Engineer: The target is a DUF4265 domain-containing protein from Archangium: MPDEYVKVLFKLEREDEDYPPVDYERLWARPLEDGLFELDNIPFFVRGISVGDVVAARPGEGEVVFSELVRESGNSTLRVIVFDETHVEKVRRQFQELGCSTELNVSKMLGVDVPPQVDLQAVRTWLMEMQSAGALEFEDACLRHEGLD

The starting design is a 70-residue minibinder: MRRRRLSPEALAAVIEAGRRFRRRLKELGLIEELARRPAAYFIFDERGRPVGLERALPRSVREALRRAAQ

How does it sit on the target?

Analyst: Every structure and binding outcome here is computed rather than measured. The binder's first helix lays F21 against the target's strands around I81 and F138, while binder R20, R22 and K26 pair with acidic target side chains. The second helix puts L34 against target F45, V106 and M109. A later loop hydrogen-bonds to target W28 and N41, and the third helix meets target D40, E103 and D113.

Engineer: Should I expect R62Y in the binder to boost binding?

Analyst: No, expect a decline. In the third helix, R62 lies against target E103 and forms a salt bridge with it. Tyrosine finds no lasting contact, so the lost charge pair probably explains the drop.

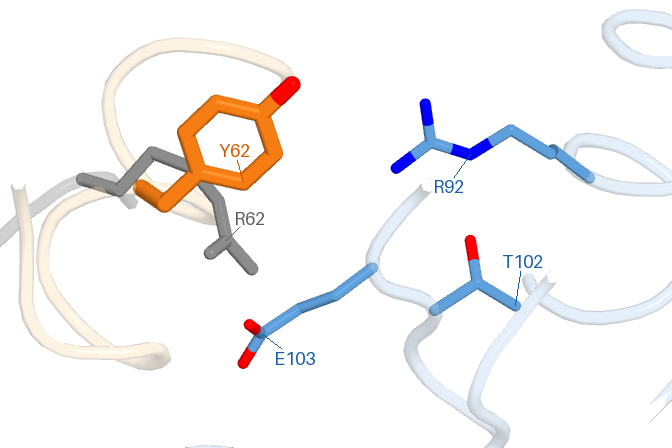
R62Y near target R92, T102 and E103, with the old side chain gray, the new one orange and target residues blue. Dashes in these pictures mark polar contacts in a single prediction; the text goes by what most predictions agree on, which may be fewer bonds.

Engineer: Is K26R with R62H a neutral change as far as binding goes?

Analyst: No, it's predicted to be detrimental. Arginine at 26, in the first helix, keeps lysine's salt bridges to target D16 and D18, but histidine at 62 lets go of target E103. That resembles the tyrosine result, making R62H the likelier cause.

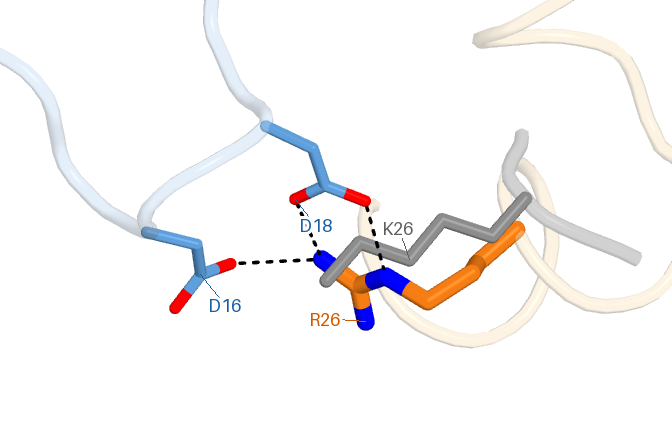
K26R beside target D16 and D18.

Engineer: Characterise the effect of R55P with S60E.

Analyst: Unfavourable: predicted binding suffers, and the binder has no reliable placement. Its loop residue R55 normally pairs with target E25 and rests on F44, while binder S60 hydrogen-bonds to target D40. Proline removes the charge and glutamate could repel D40, so either may be responsible.

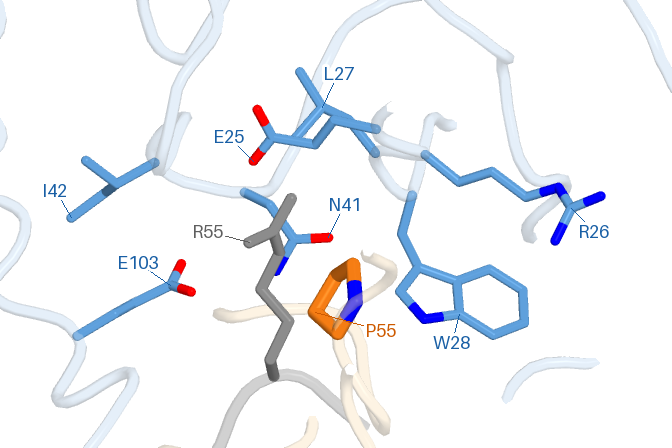
R55P with nearby target residues, including E25, R26 and W28.

Engineer: Should I expect a boost from L6Y and R37Q?

Analyst: No, expect little change. Both sit in loops. Tyrosine keeps leucine's contact with target L143, reaches L148 and hydrogen-bonds to the target backbone. Glutamine gives up target V106 and only grazes N105. Gain and loss may cancel, and neither edit is kept.

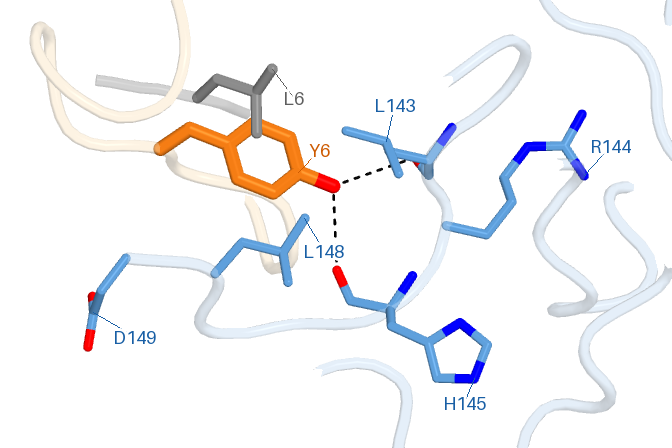
L6Y near target L143, H145 and L148.

Engineer: Is G18S with E54F neutral?

Analyst: Yes, about neutral in the prediction. Serine in the first helix adds hydrogen bonds to target R47 and E139, where glycine only brushes E139. Phenylalanine in the loop forfeits glutamate's salt bridge to target R92 and its hydrogen bond to the target's L104 backbone. This may be another even trade, and the starting design stays.

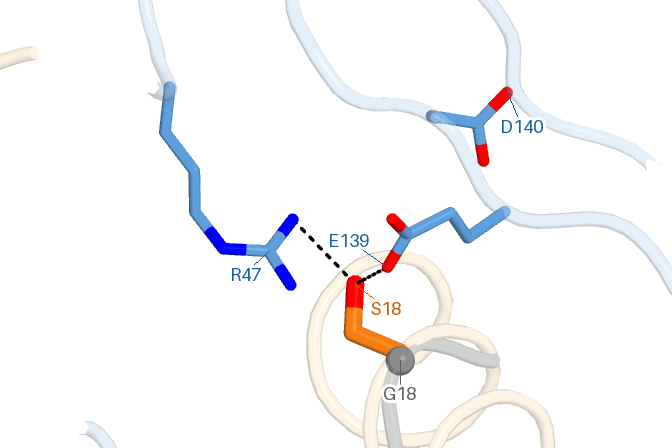
G18S beside target R47, E139 and D140.

Engineer: How would you characterise R5Y with R20A?

Analyst: Unfavourable: modelled binding falls, and no dependable pose emerges. The edits remove the loop arginine that hydrogen-bonds to the backbone of target R144 and the helical arginine that pairs with target E137. This design cannot separate those losses.

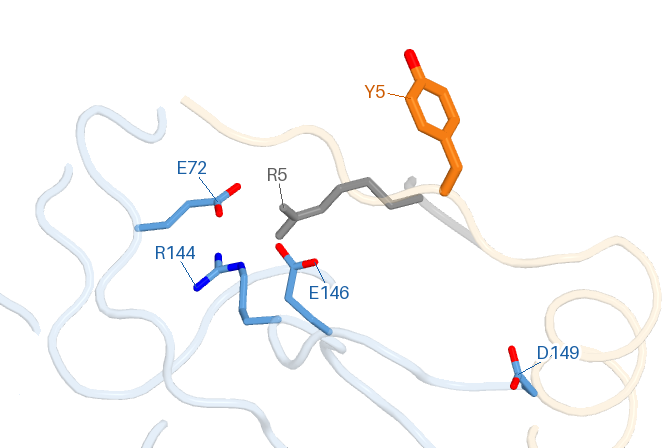
R5Y near target E72, R144, E146 and D149.

Engineer: Should L6I, R20K and E54I together improve binding?

Analyst: No, a decline is expected. Lysine preserves the salt bridge to target E137, but isoleucine at 6 scarcely reaches target L143. Isoleucine at 54 exchanges the polar bonds to target R92 and L104 for packing on target R26. Binder R59 also loses its bridge to target D113, so the cost may be spread around.

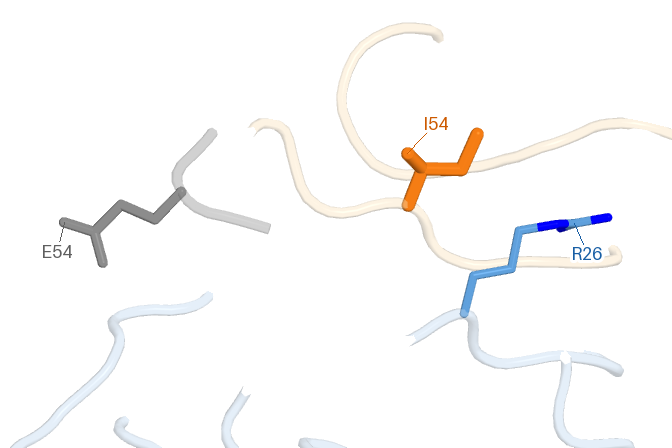
E54I beside target R26, with the old binder laid onto the new pose.

Engineer: Is E33R a neutral edit?

Analyst: No, it's computed to be detrimental. E33 in the second helix leans on target V106, whereas arginine has no stable partner. Reversing the charge on an already arginine-rich binder might also unsettle the helix, though the contacts don't establish that.

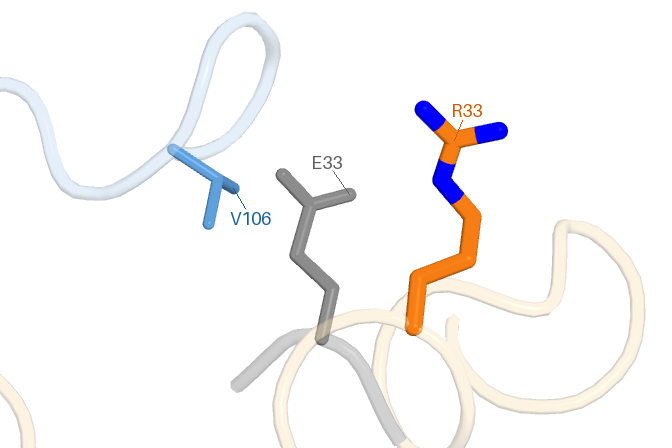
E33R beside target V106.

Engineer: Characterise R5Y on its own.

Analyst: Unfavourable: predicted binding weakens, again without a trustworthy pose. This edit is therefore enough to do harm without R20A. Arginine's hydrogen bond to the backbone of target R144 may help secure the binder's N-terminal loop.

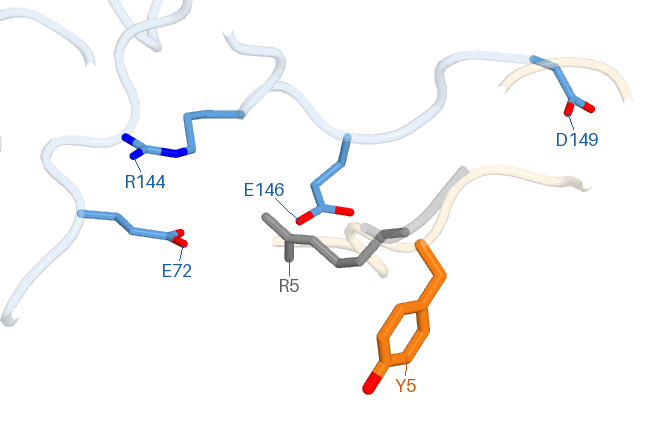
R5Y with target E72, R144, E146 and D149.

Engineer: Should I expect A35V with S60Y to help binding?

Analyst: No, expect it to drop, with the binder's position left uncertain. A35 in the second helix sits against target P21, and binder S60 bonds to target D40. Both replacements are bulkier, so crowding at either site is plausible.

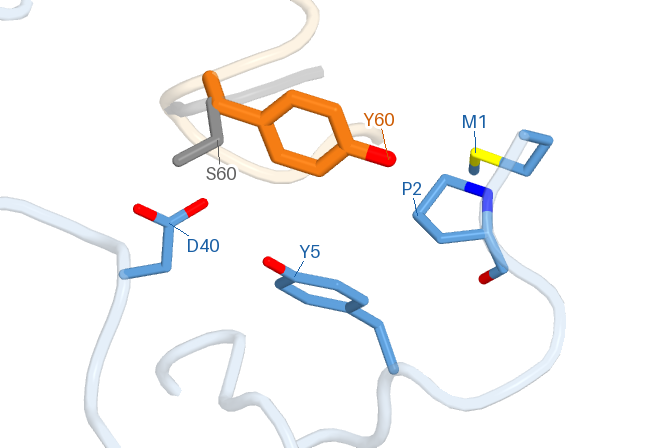
S60Y near target M1, P2, Y5 and D40.

Engineer: Is R24W neutral for binding?

Analyst: No, the prediction is detrimental. Tryptophan in the first helix touches target F83 and E137 just as arginine does, so local contacts don't explain it. Elsewhere, binder L34 leaves target M109 and binder E54 loses target R92, while new backbone bonds form to target D23 and Y24. The large ring may alter the overall seating.

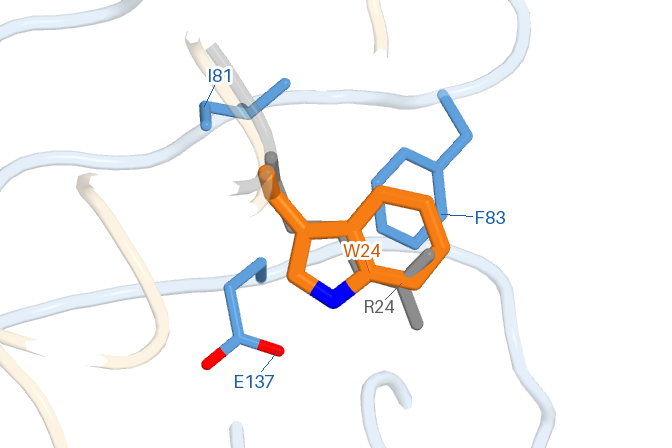
R24W beside target I81, F83 and E137.

Engineer: What is the effect of V61E with R62P?

Analyst: Unfavourable: computed binding suffers, and the binder cannot be placed with confidence. Glutamate puts a charge where valine rests on target Y5. Proline removes the side chain that pairs with target E103 and may distort the third helix. Any of these could contribute.

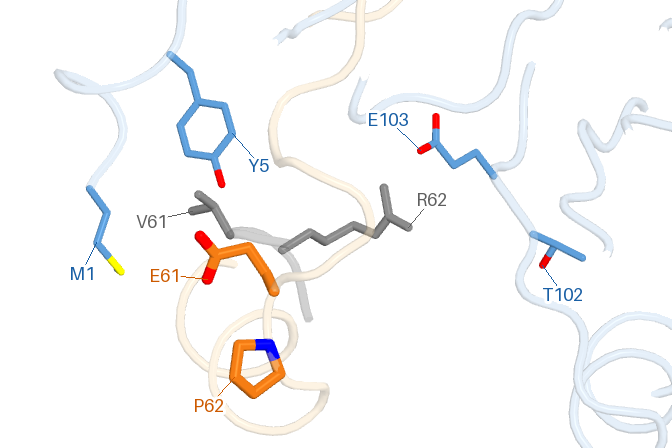
R62P and V61E near target Y5 and E103, with the variant laid onto the earlier design's pose.

Engineer: Is S60R likely to boost binding?

Analyst: No, expect much the same, and the edit is not kept. Arginine drops serine's hydrogen bonds to target D40 and merely skims target Y5. Those bonds appear dispensable, so their loss alone is unlikely to explain the designs containing S60E or S60Y.

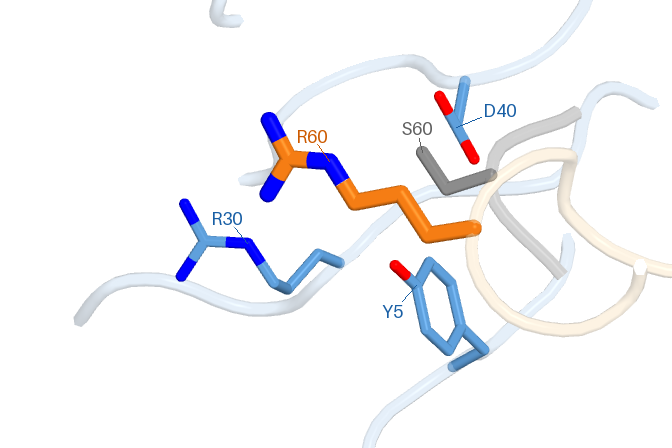
S60R near target Y5, R30 and D40.

Engineer: Are R3H, A56V and L57H neutral together?

Analyst: No, they're predicted to be detrimental, and no convincing pose results. All are loop edits. Binder R3 normally pairs with target E72, but that bridge also vanishes in neutral designs. Binder A56 and L57 bond through their backbones to target W28 and N41, and the new side chains might disturb that fit.

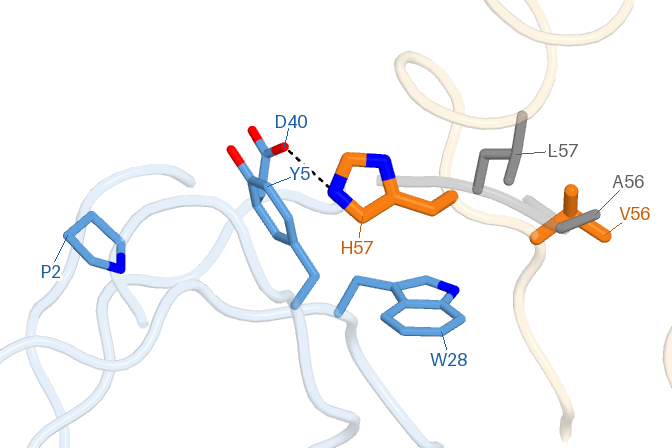
L57H and A56V near target P2, Y5, W28 and D40.

Engineer: Characterise K26R with R59K.

Analyst: Favourable: predicted binding improves. Binder R26 retains the bridges to target D16 and D18. In the third helix, K59 gives up arginine's salt bridge to target D40 but keeps the backbone bond there, along with the links to target S101 and D113. It also nestles against target I42, V51 and D113, suggesting that the slimmer cation fits better. Neither edit is isolated, and both carry forward in the best design so far.

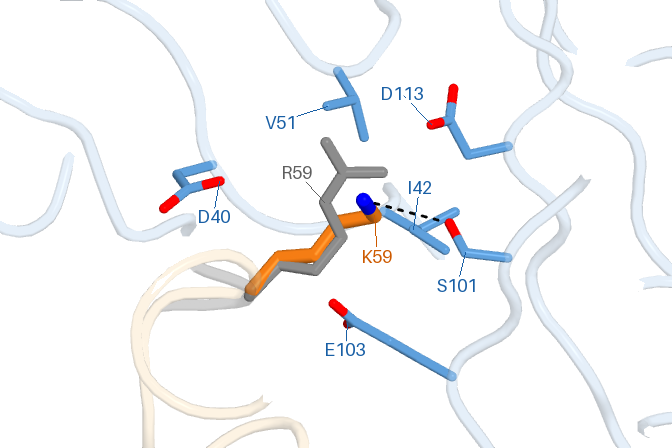
R59K among target D40, I42, V51, S101 and D113.

Engineer: On that design, should I expect a boost from Y41D, R55V and A56V?

Analyst: No, expect a decline. Binder loop position 41 has no steady partner before or after, and V56 keeps the backbone bond to target W28. Valine at 55, however, loses the bridge to target E25, the bonds to the target backbone and the packing on target N41 and F44. That makes R55V the leading suspect, as valine lacks both reach and charge.

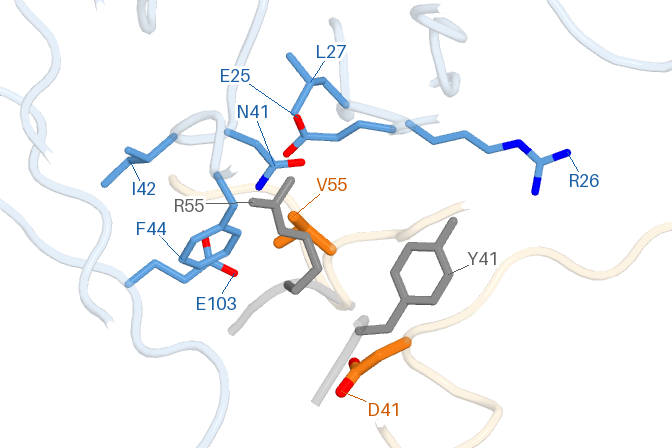
R55V and Y41D with target residues including E25, N41 and F44.

Engineer: Is the combination of R26H, E33L and K59D neutral?

Analyst: No, it's modelled as detrimental. Leucine still touches target V106, but histidine loses the bridges to target D16 and D18, and aspartate leaves the site between target D40 and D113. The pose shifts too. Taking positive charge away from both acidic patches, and adding a negative one, is a likely cause.

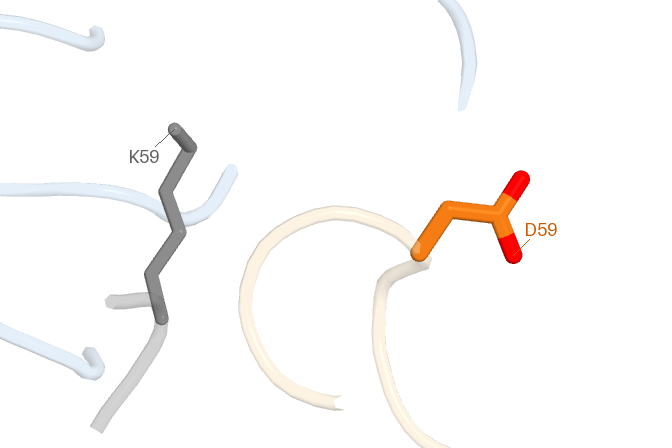
K59D, with the old binder laid onto the new pose and no target residue close enough to draw.

Engineer: Characterise the effect of M1H, L34M and G52P.

Analyst: Favourable: binding is predicted to improve. Binder position 1 stays free of the target. Flexible methionine keeps leucine's contacts with target F45, N105, V106 and M109 and also reaches P21. Proline, in the binder's second strand, settles against target F44, where glycine has no regular contact. Added nonpolar packing plausibly helps, though the credit can't be divided. All three edits join the best design so far.

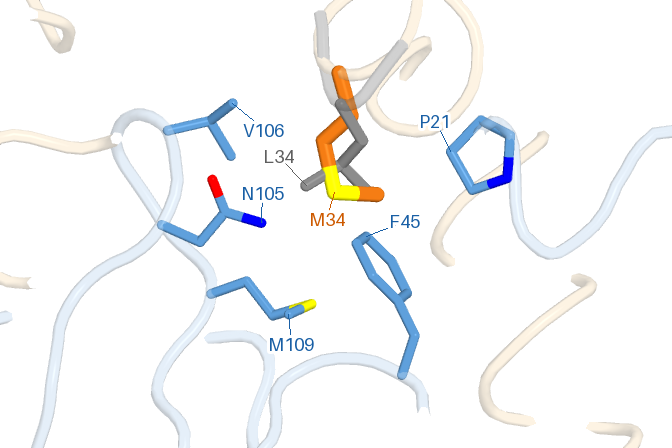
L34M among target P21, F45, N105, V106 and M109.

Engineer: Should I expect R37F to boost binding?

Analyst: Yes, a boost is predicted, and the edit is kept. In the best design so far, this loop arginine no longer holds on to the target. Phenylalanine rests on target V22, a nonpolar partner that probably suits the ring. Nearby, binder E33 gains a hydrogen bond to target S107, and binder F42 meets target V106.

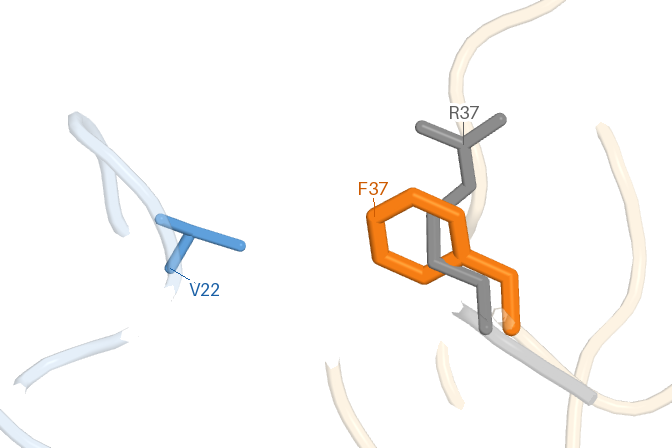
R37F beside target V22.

Engineer: Which design is best overall?

Analyst: The one carrying M1H, K26R, L34M, R37F, G52P and R59K. Its predicted binding is far better than the starting design's, and its interface is modelled with confidence: HRRRRLSPEALAAVIEAGRRFRRRLRELGLIEEMARFPAAYFIFDERGRPVPLERALPKSVREALRRAAQ

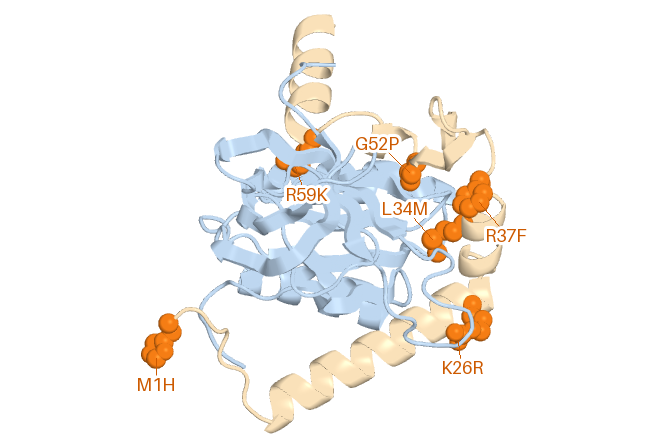
The whole final complex, with the target pale blue, the binder pale orange and side chains that differ from the start as orange spheres.

Engineer: What does this target want from a binder?

Analyst: The predictions favour positive side chains facing its acidic patches: lysine or arginine at binder 26 for target D16 and D18, arginine at 55 for E25, lysine at 59 for D113, and arginine at 62 for E103. They also favour keeping binder R5, R24 and E33, since a lone edit at each lowers predicted binding.

Nonpolar packing is the other theme. Binder F21 and L25 cover the area around target I81 in both the starting and final designs, although no edit tests them. The favoured additions are phenylalanine at 37 against target V22 and, as part of one combined change, methionine at 34 by target F45 and proline at 52 on target F44.

The predictions argue against stripping those positive charges, putting an acid at binder 59, or placing tryptophan at 24 or arginine at 33. Proline at 55 or 62 also looks risky, though each appears only alongside another edit. Overall, they favour adding nonpolar contact where the binder is idle while keeping its charged anchors in place.